Mutations in a minibinder against Priestia adenosylcobinamide kinase

The target is adenosylcobinamide kinase from Priestia.

Target sequence: MLIFLTGGVRSGKSTYAEALVERLLNKEAVYIATSKKTDAEMKERIKAHKLARKEGRVPWRTLEQQQGMSTLFPSLKETDVVLLDCATNWLANELFTPPSYNWPSNWEWIVANMVDEVKALHKKVRHLIVVSNEIFQGGYEEGVTANYMKALGRFHVEVVKRADVAGEIVGGIPRLKKGQVHL

Starting binder sequence: SKYEEILKLIDESNPELFFYIIQNGPGNPELIDVKDLEEFAKIIDDEKDKEIAEKIIKLLKEI

Folding the sequences together gives this model.
């Protein structure tokens, strides 16, 4: 399955997504961390996943990958249940991190490539859960352009068109707009 | 108010429009880019979402 989950800051979207991975688990759970290494919340999730693996509770495997998701394909198996956390940081890394891009005129191409990488990831693995963010006015300030907002919205729509399940997480509670899953 | 009507329309939308709009967060219709929503409405496949988008655009232009 391809599953798309979004929500605001502290919505519980990543915690809900982790629970869903555990329910859908076959052999291994794979966490793709897209935040920079300085992200404290990402570090705490990686730490918790390592502990769960060590204690034999959940077989989490971590891949730290900020951009260029196709480079991960040799590391993935068709039995994997993959959590990509998160698409917001992934898009920011693709748009604003070298190699050279002509940002204002190329964001549509970057989004199209990211959608192709989601399709390829989904085909490669058993289940793919993509977690993204809703950006509020307070999070849309200097360093974020109208093109970033537009690109994120287009990426979300393209993933949702292909998803089996799509929902918004609000206060830890899923609002499913497409498909069904149960914890 | 017109904002309340827009929020109800977003809530009624199907996935294409819903996930396009909510990136600005529920409860802040002022952040909706009307020009971008007009461009998006031209490519919506879902007929219900197309009709809802047109209603939202009309309401936003009246603000």
């Amino acid at each position: 399955m391809l599953i798309f989950l979004t929500g605001g800051v502290r919505s519980g979207k990543s915690t809900y997504a982790e629970a869903l991975v555990e329910r859908l688990l076959n052999k291994e759970a794979v966490y793709i961390a897209t935040s920079k290494k300085t992200d404290a919340e990402m570090k705490e999730r990686i730490k918790a996943h390592k502990l769960a693996r060590k204690e034999g509770r959940v077989p989490w495997r971590t891949l730290e990958q900020q951009q260029g998701m196709s480079t991960l394909f040799p590391s993935l198996k068709e039995t994997d249940v993959v959590l990509l956390d998160c698409a917001t940081n992934w898009l920011a890394n693709e748009l604003f991190t070298p190699p050279s891009y002509n940002w204002p005129s190329n964001w549509e191409w970057i989004v199209a490539n990211m959608v192709d990488e989601v399709k390829a990831l989904h085909k490669k693995v058993r289940h793919l859960i993509v977690v993204s963010n809703e950006i509020f006015q307070g999070g849309y300030e200097e360093g974020v352009t109208a093109n970033y907002m537009k690109a994120l919205g287009r990426f979300h729509v393209e993933v949702v068109k292909r998803a089996d399940v799509a929902g918004e997480i609000v206060g830890g509670i899923p609002r499913l707009k497409k498909g069904q899953v149960h914890l | 108010s017109k904002y309340e009507e827009i929020l109800k329309l977003i809530d009624e939308s199907n996935p294409e429009l819903f996930f396009y709009i909510i990136q600005n967060g529920p409860g802040n219709p002022e952040l909706i880019d009307v020009k971008d929503l007009e461009e998006f409405a031209k490519i919506i496949d879902d007929e219900k979402d197309k009709e809802i988008a047109e209603k939202i655009i009309k309401l936003l232009k009246e603000i």

All structures and binding effects described here are predicted by computation, and none has been measured in the laboratory.

The first trial makes F18->L in the binder's second helix, and the predicted effect is negative. F18 lies against the target's E168, R175 and K177, whereas the leucine variant cannot be placed reliably on the target. A flat aromatic ring probably covers the long stems of these charged residues better than a smaller, branched side chain.

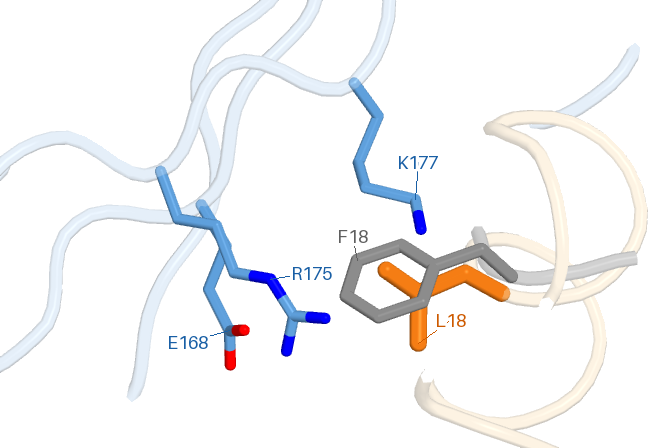
F18->L beside the target's E168, R175 and K177, with the old side chain gray, the new one orange and target residues blue. In every panel, a dashed line is a polar contact in that particular model; the text follows the consensus of the predictions, so the two can differ.

E12->Q, in the first helix, is predicted to be neutral. The glutamate only grazes the target's K177, and the glutamine makes no lasting contact. The binder's F18 also loses touch with target E168, at no evident cost. The charge at position 12 seems to matter little, and the baseline keeps E12.

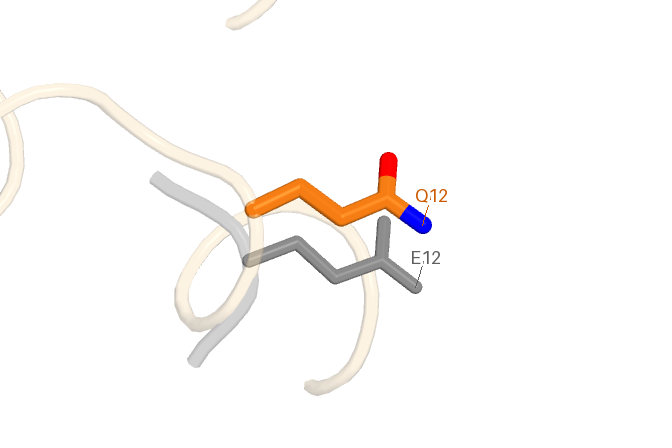
E12->Q, with no target residue near enough to be drawn.

The next trial combines P15->Y, F18->E, F19->N and E39->K, and the result is inferior by the score. In the baseline, P15 rests on the target's K177 and K178, while E39 only brushes its K150. The binder's F19 sits in a largely nonpolar patch formed by target F4, T6, V160, A166, G167 and K177. The variant has no dependable bound structure. Making both phenylalanines polar is a likely cause, though the mutations cannot be judged separately.

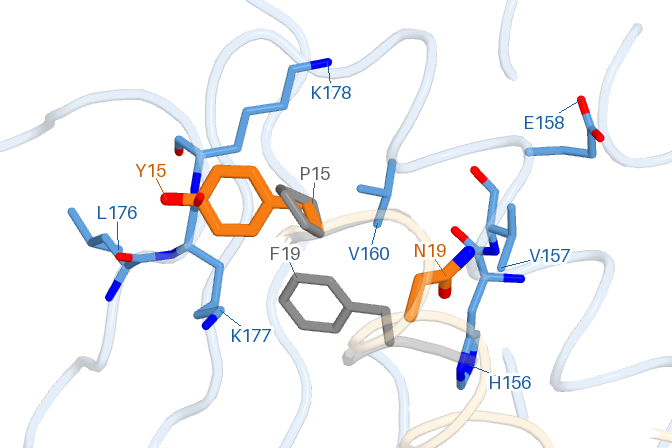
F19->N and P15->Y, with target residues including V157, V160, K177 and K178.

Together, P15->Y, F18->G, N24->V and D36->Q are predicted to be deleterious, and the binder's position again becomes uncertain. Glycine removes the F18 ring and tends to loosen a helix, while glutamine cannot reproduce the salt bridge from D36 to the target's K150. Tyrosine adds bulk beside target K177, and N24 has only marginal contact with target F136 and M149 to lose. Any of these changes could contribute.

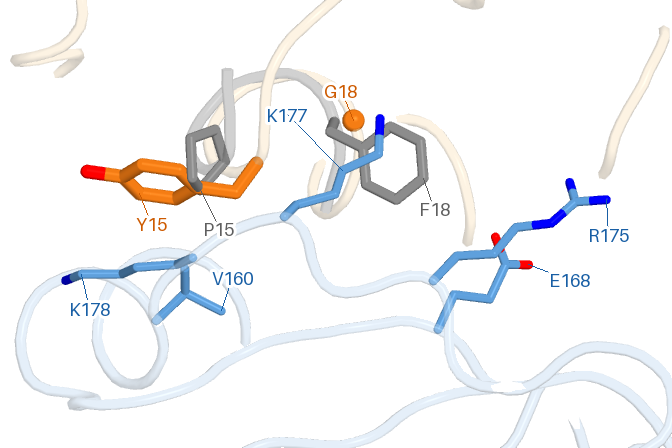
P15->Y and F18->G near the target's V160, E168, R175, K177 and K178.

For D11->W, in the first helix, the predicted effect is negative. The aspartate forms a salt bridge with the target's R175 and a backbone hydrogen bond with its K177. With tryptophan, no trustworthy complex emerges. A large neutral ring cannot pair with the arginine's charge, which plausibly accounts for the loss.

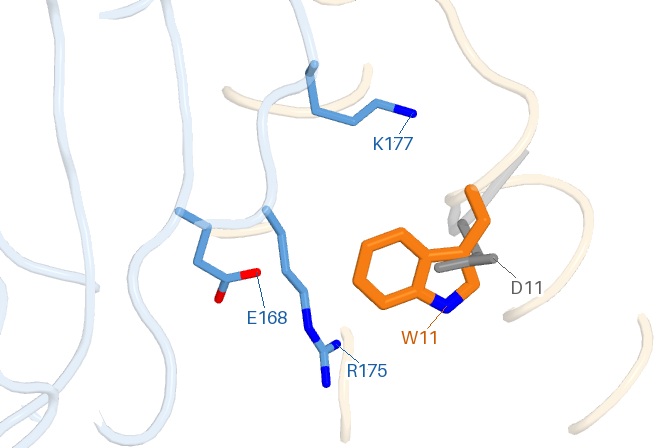
D11->W with the target's E168, R175 and K177.

Q23->E is predicted to be damaging. The binder's glutamine hydrogen-bonds to the target backbone at M149 and G153, and the glutamate variant finds no well-defined placement. The two side chains are nearly the same shape, but an amide can donate hydrogen bonds to backbone carbonyls and a charged carboxylate cannot. The site therefore seems to want a neutral donor.

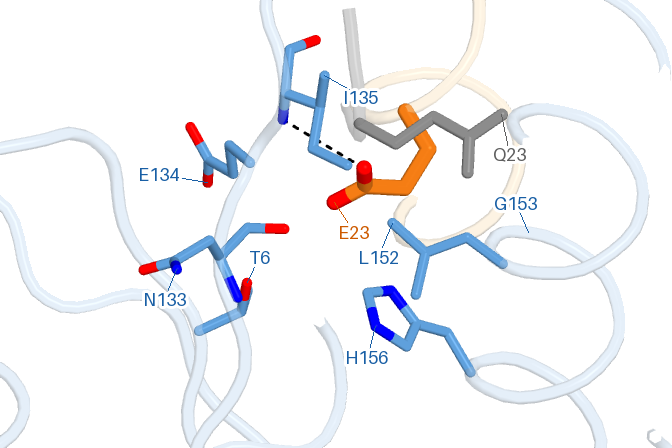
Q23->E among target residues including E134, I135, L152, G153 and H156.

With I22->L, the design is inferior by the score. The isoleucine sits against the target's E134 and E168, and with leucine the bound arrangement is unresolved. Moving the branch point may spoil the local fit, but the contacts do not explain why so modest a change matters.

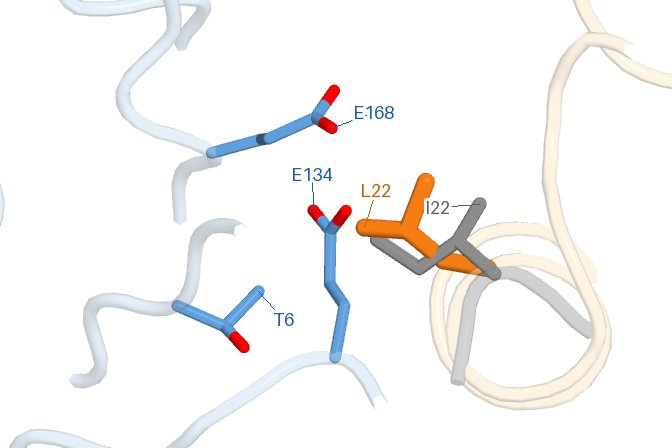
I22->L next to the target's T6, E134 and E168.

P15->A is predicted to be strongly beneficial. Proline touches the target's K177 and K178, whereas alanine touches only K177. Elsewhere, the binder's F19 extends its packing to target E168, and its I43 gains a backbone hydrogen bond with target K161. Since the new contacts lie at other positions, I infer that removing the rigid ring near the start of the second helix lets the binder seat itself better. This design becomes the baseline.

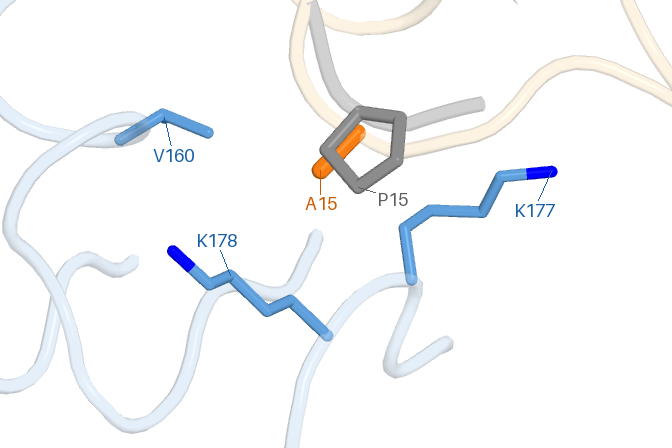
P15->A alongside the target's V160, K177 and K178.

On that baseline, S13->Y has a strongly negative predicted effect. S13 lies in the short loop between the first two helices and makes a backbone hydrogen bond with the target's K177. The tyrosine variant has no reliable docked position. A backbone bond need not depend on the side chain, so the bulky ring may instead crowd or reshape the turn.

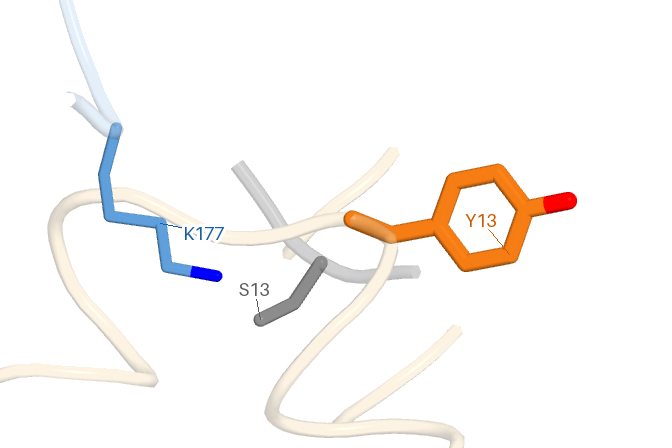
S13->Y beside the target's K177.

L31->R is predicted to be tolerated, with no real gain or loss. This loop leucine just reaches the target's Q137, and arginine forms no persistent contact. The position appears peripheral enough to accept a charge, and L31 stays in the baseline.

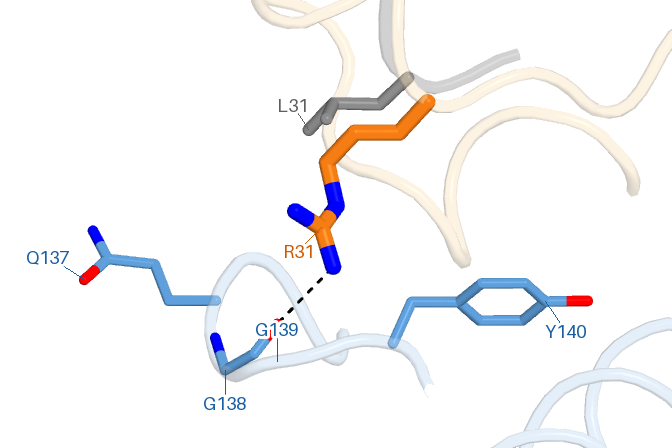
L31->R near the target's Q137, G138, G139 and Y140.

The combination of D11->E, F19->S, D36->W and I43->K is far inferior by the score, and gives no credible complex. Serine would leave the nonpolar patch under F19 mostly empty, and tryptophan gives up the D36 salt bridge to target K150. Lysine puts a positive charge where I43 leans on target R154, and glutamate lengthens the side chain that pairs with target R175. I suspect F19 most, but this trial does not isolate it.

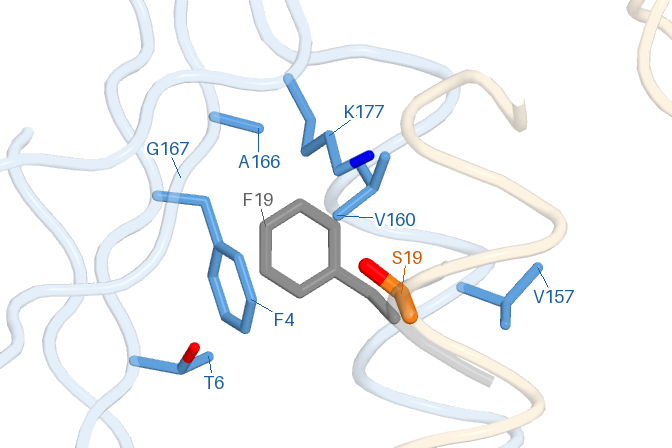
F19->S facing target residues including F4, T6, V160, A166 and G167.

D45->Q, in a binder loop, is predicted to be deleterious. The aspartate forms a salt bridge with the target's K161, while glutamine has no stable partner. The binder's I43 also loses its packing on target R154 and its backbone bond with K161, and F19 no longer reaches target E168. That spread suggests the charge pair helps hold the neighbouring interface in place.

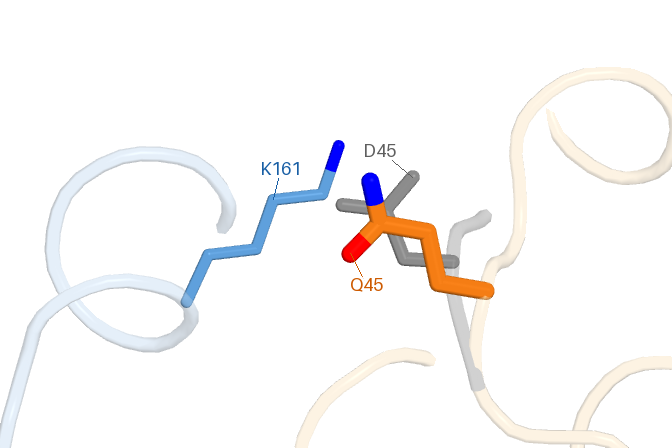
D45->Q with the target's K161.

D11->W returns, now on the A15 baseline, and the predicted effect is again negative. This time the complex is defined well enough to inspect. Tryptophan stacks against the target's R175 and keeps the backbone bond with K177, but loses both the salt bridge and a backbone bond with R175. The binder's F18 and F19 also lose contact with target E168, as does its Y20 with target V157. Packing on the arginine appears to be a poor substitute for pairing with its charge.

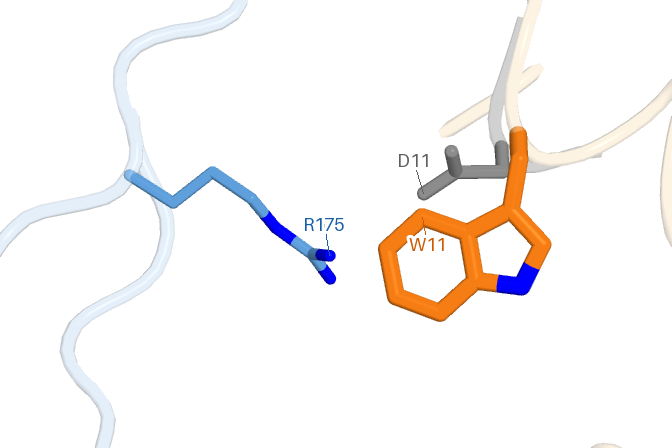
D11->W beside the target's R175.

I22->Q, G25->A, P26->G and L31->N together are predicted to be highly advantageous. In this baseline, I22 touches only the target's E134. Glutamine lies against both E134 and E168 and hydrogen-bonds to E168, so its amide seems well suited to an acidic site where leucine offered no polar group.

Contacts with the target's F136 shift as well. P26 packs against it before the change, and afterwards N31 does, while G26 and A25 only skim it. The binder's E16 gains contact with target V157 as Y20 loses it, and D11 gives up its backbone bond with target R175. The Q22 hydrogen bond is an attractive explanation, but the credit belongs to the set, and all four mutations enter the baseline.

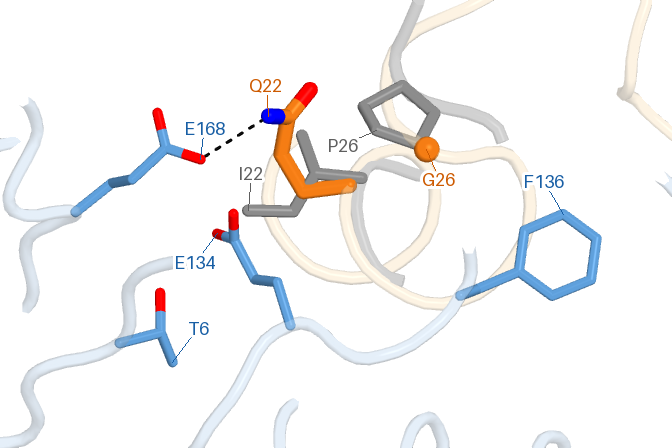
I22->Q and P26->G with the target's T6, E134, F136 and E168.

E16->D is predicted to be severely damaging. The binder's glutamate lies along the target's V157 and K161, and the aspartate variant cannot be positioned with confidence. Because the charge is unchanged, the likely problems are shorter reach and aspartate's weaker preference for a helix. E16 is retained.

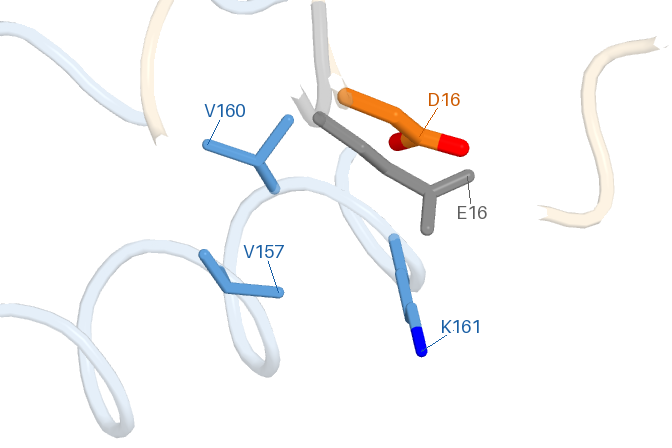
E16->D near the target's V157, V160 and K161.

The best design overall carries P15->A, I22->Q, G25->A, P26->G and L31->N. It is far superior to the start by the score, and its interface is predicted with confidence.

Final binder sequence: SKYEEILKLIDESNAELFFYIQQNAGGNPENIDVKDLEEFAKIIDDEKDKEIAEKIIKLLKEI

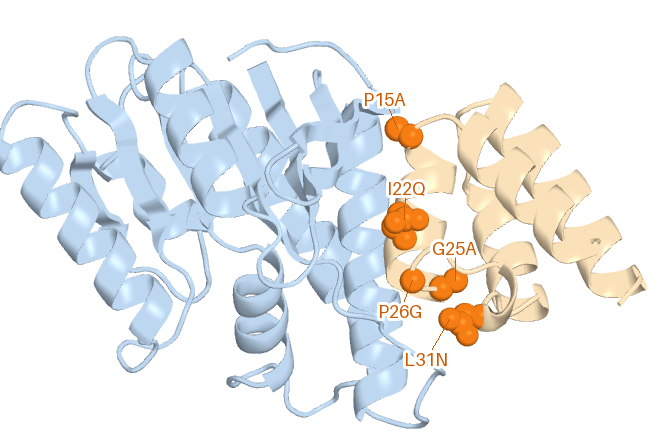
The final complex, with the target pale blue, the binder pale orange and the side chains that differ from the start as orange spheres.

Against this target, the predictions favor an interface built around the binder's second helix. They favor an aromatic F18 across target E168, R175 and K177, with F19 in the nonpolar patch around target F4, V160 and A166, although F19 is never changed alone. Nearby, they prefer a small alanine at 15, the full length of glutamate at 16 and a neutral amide at 23, which in the final design bonds to the backbone of target I135. Q22 against target E168 and N31 against target F136 are supported only as part of a group.

Around this core, the predictions favor acidic side chains facing the target's basic ones: D11 with R175, D45 with K161 and, on less direct evidence, D36 with K150. The binder's F40 and I43 add nonpolar cover for target V157 and R154. The changes to avoid are removing those charges, putting bulky rings at 11 or 13, and assuming that a similar side chain will do at 16, 18, 22 or 23.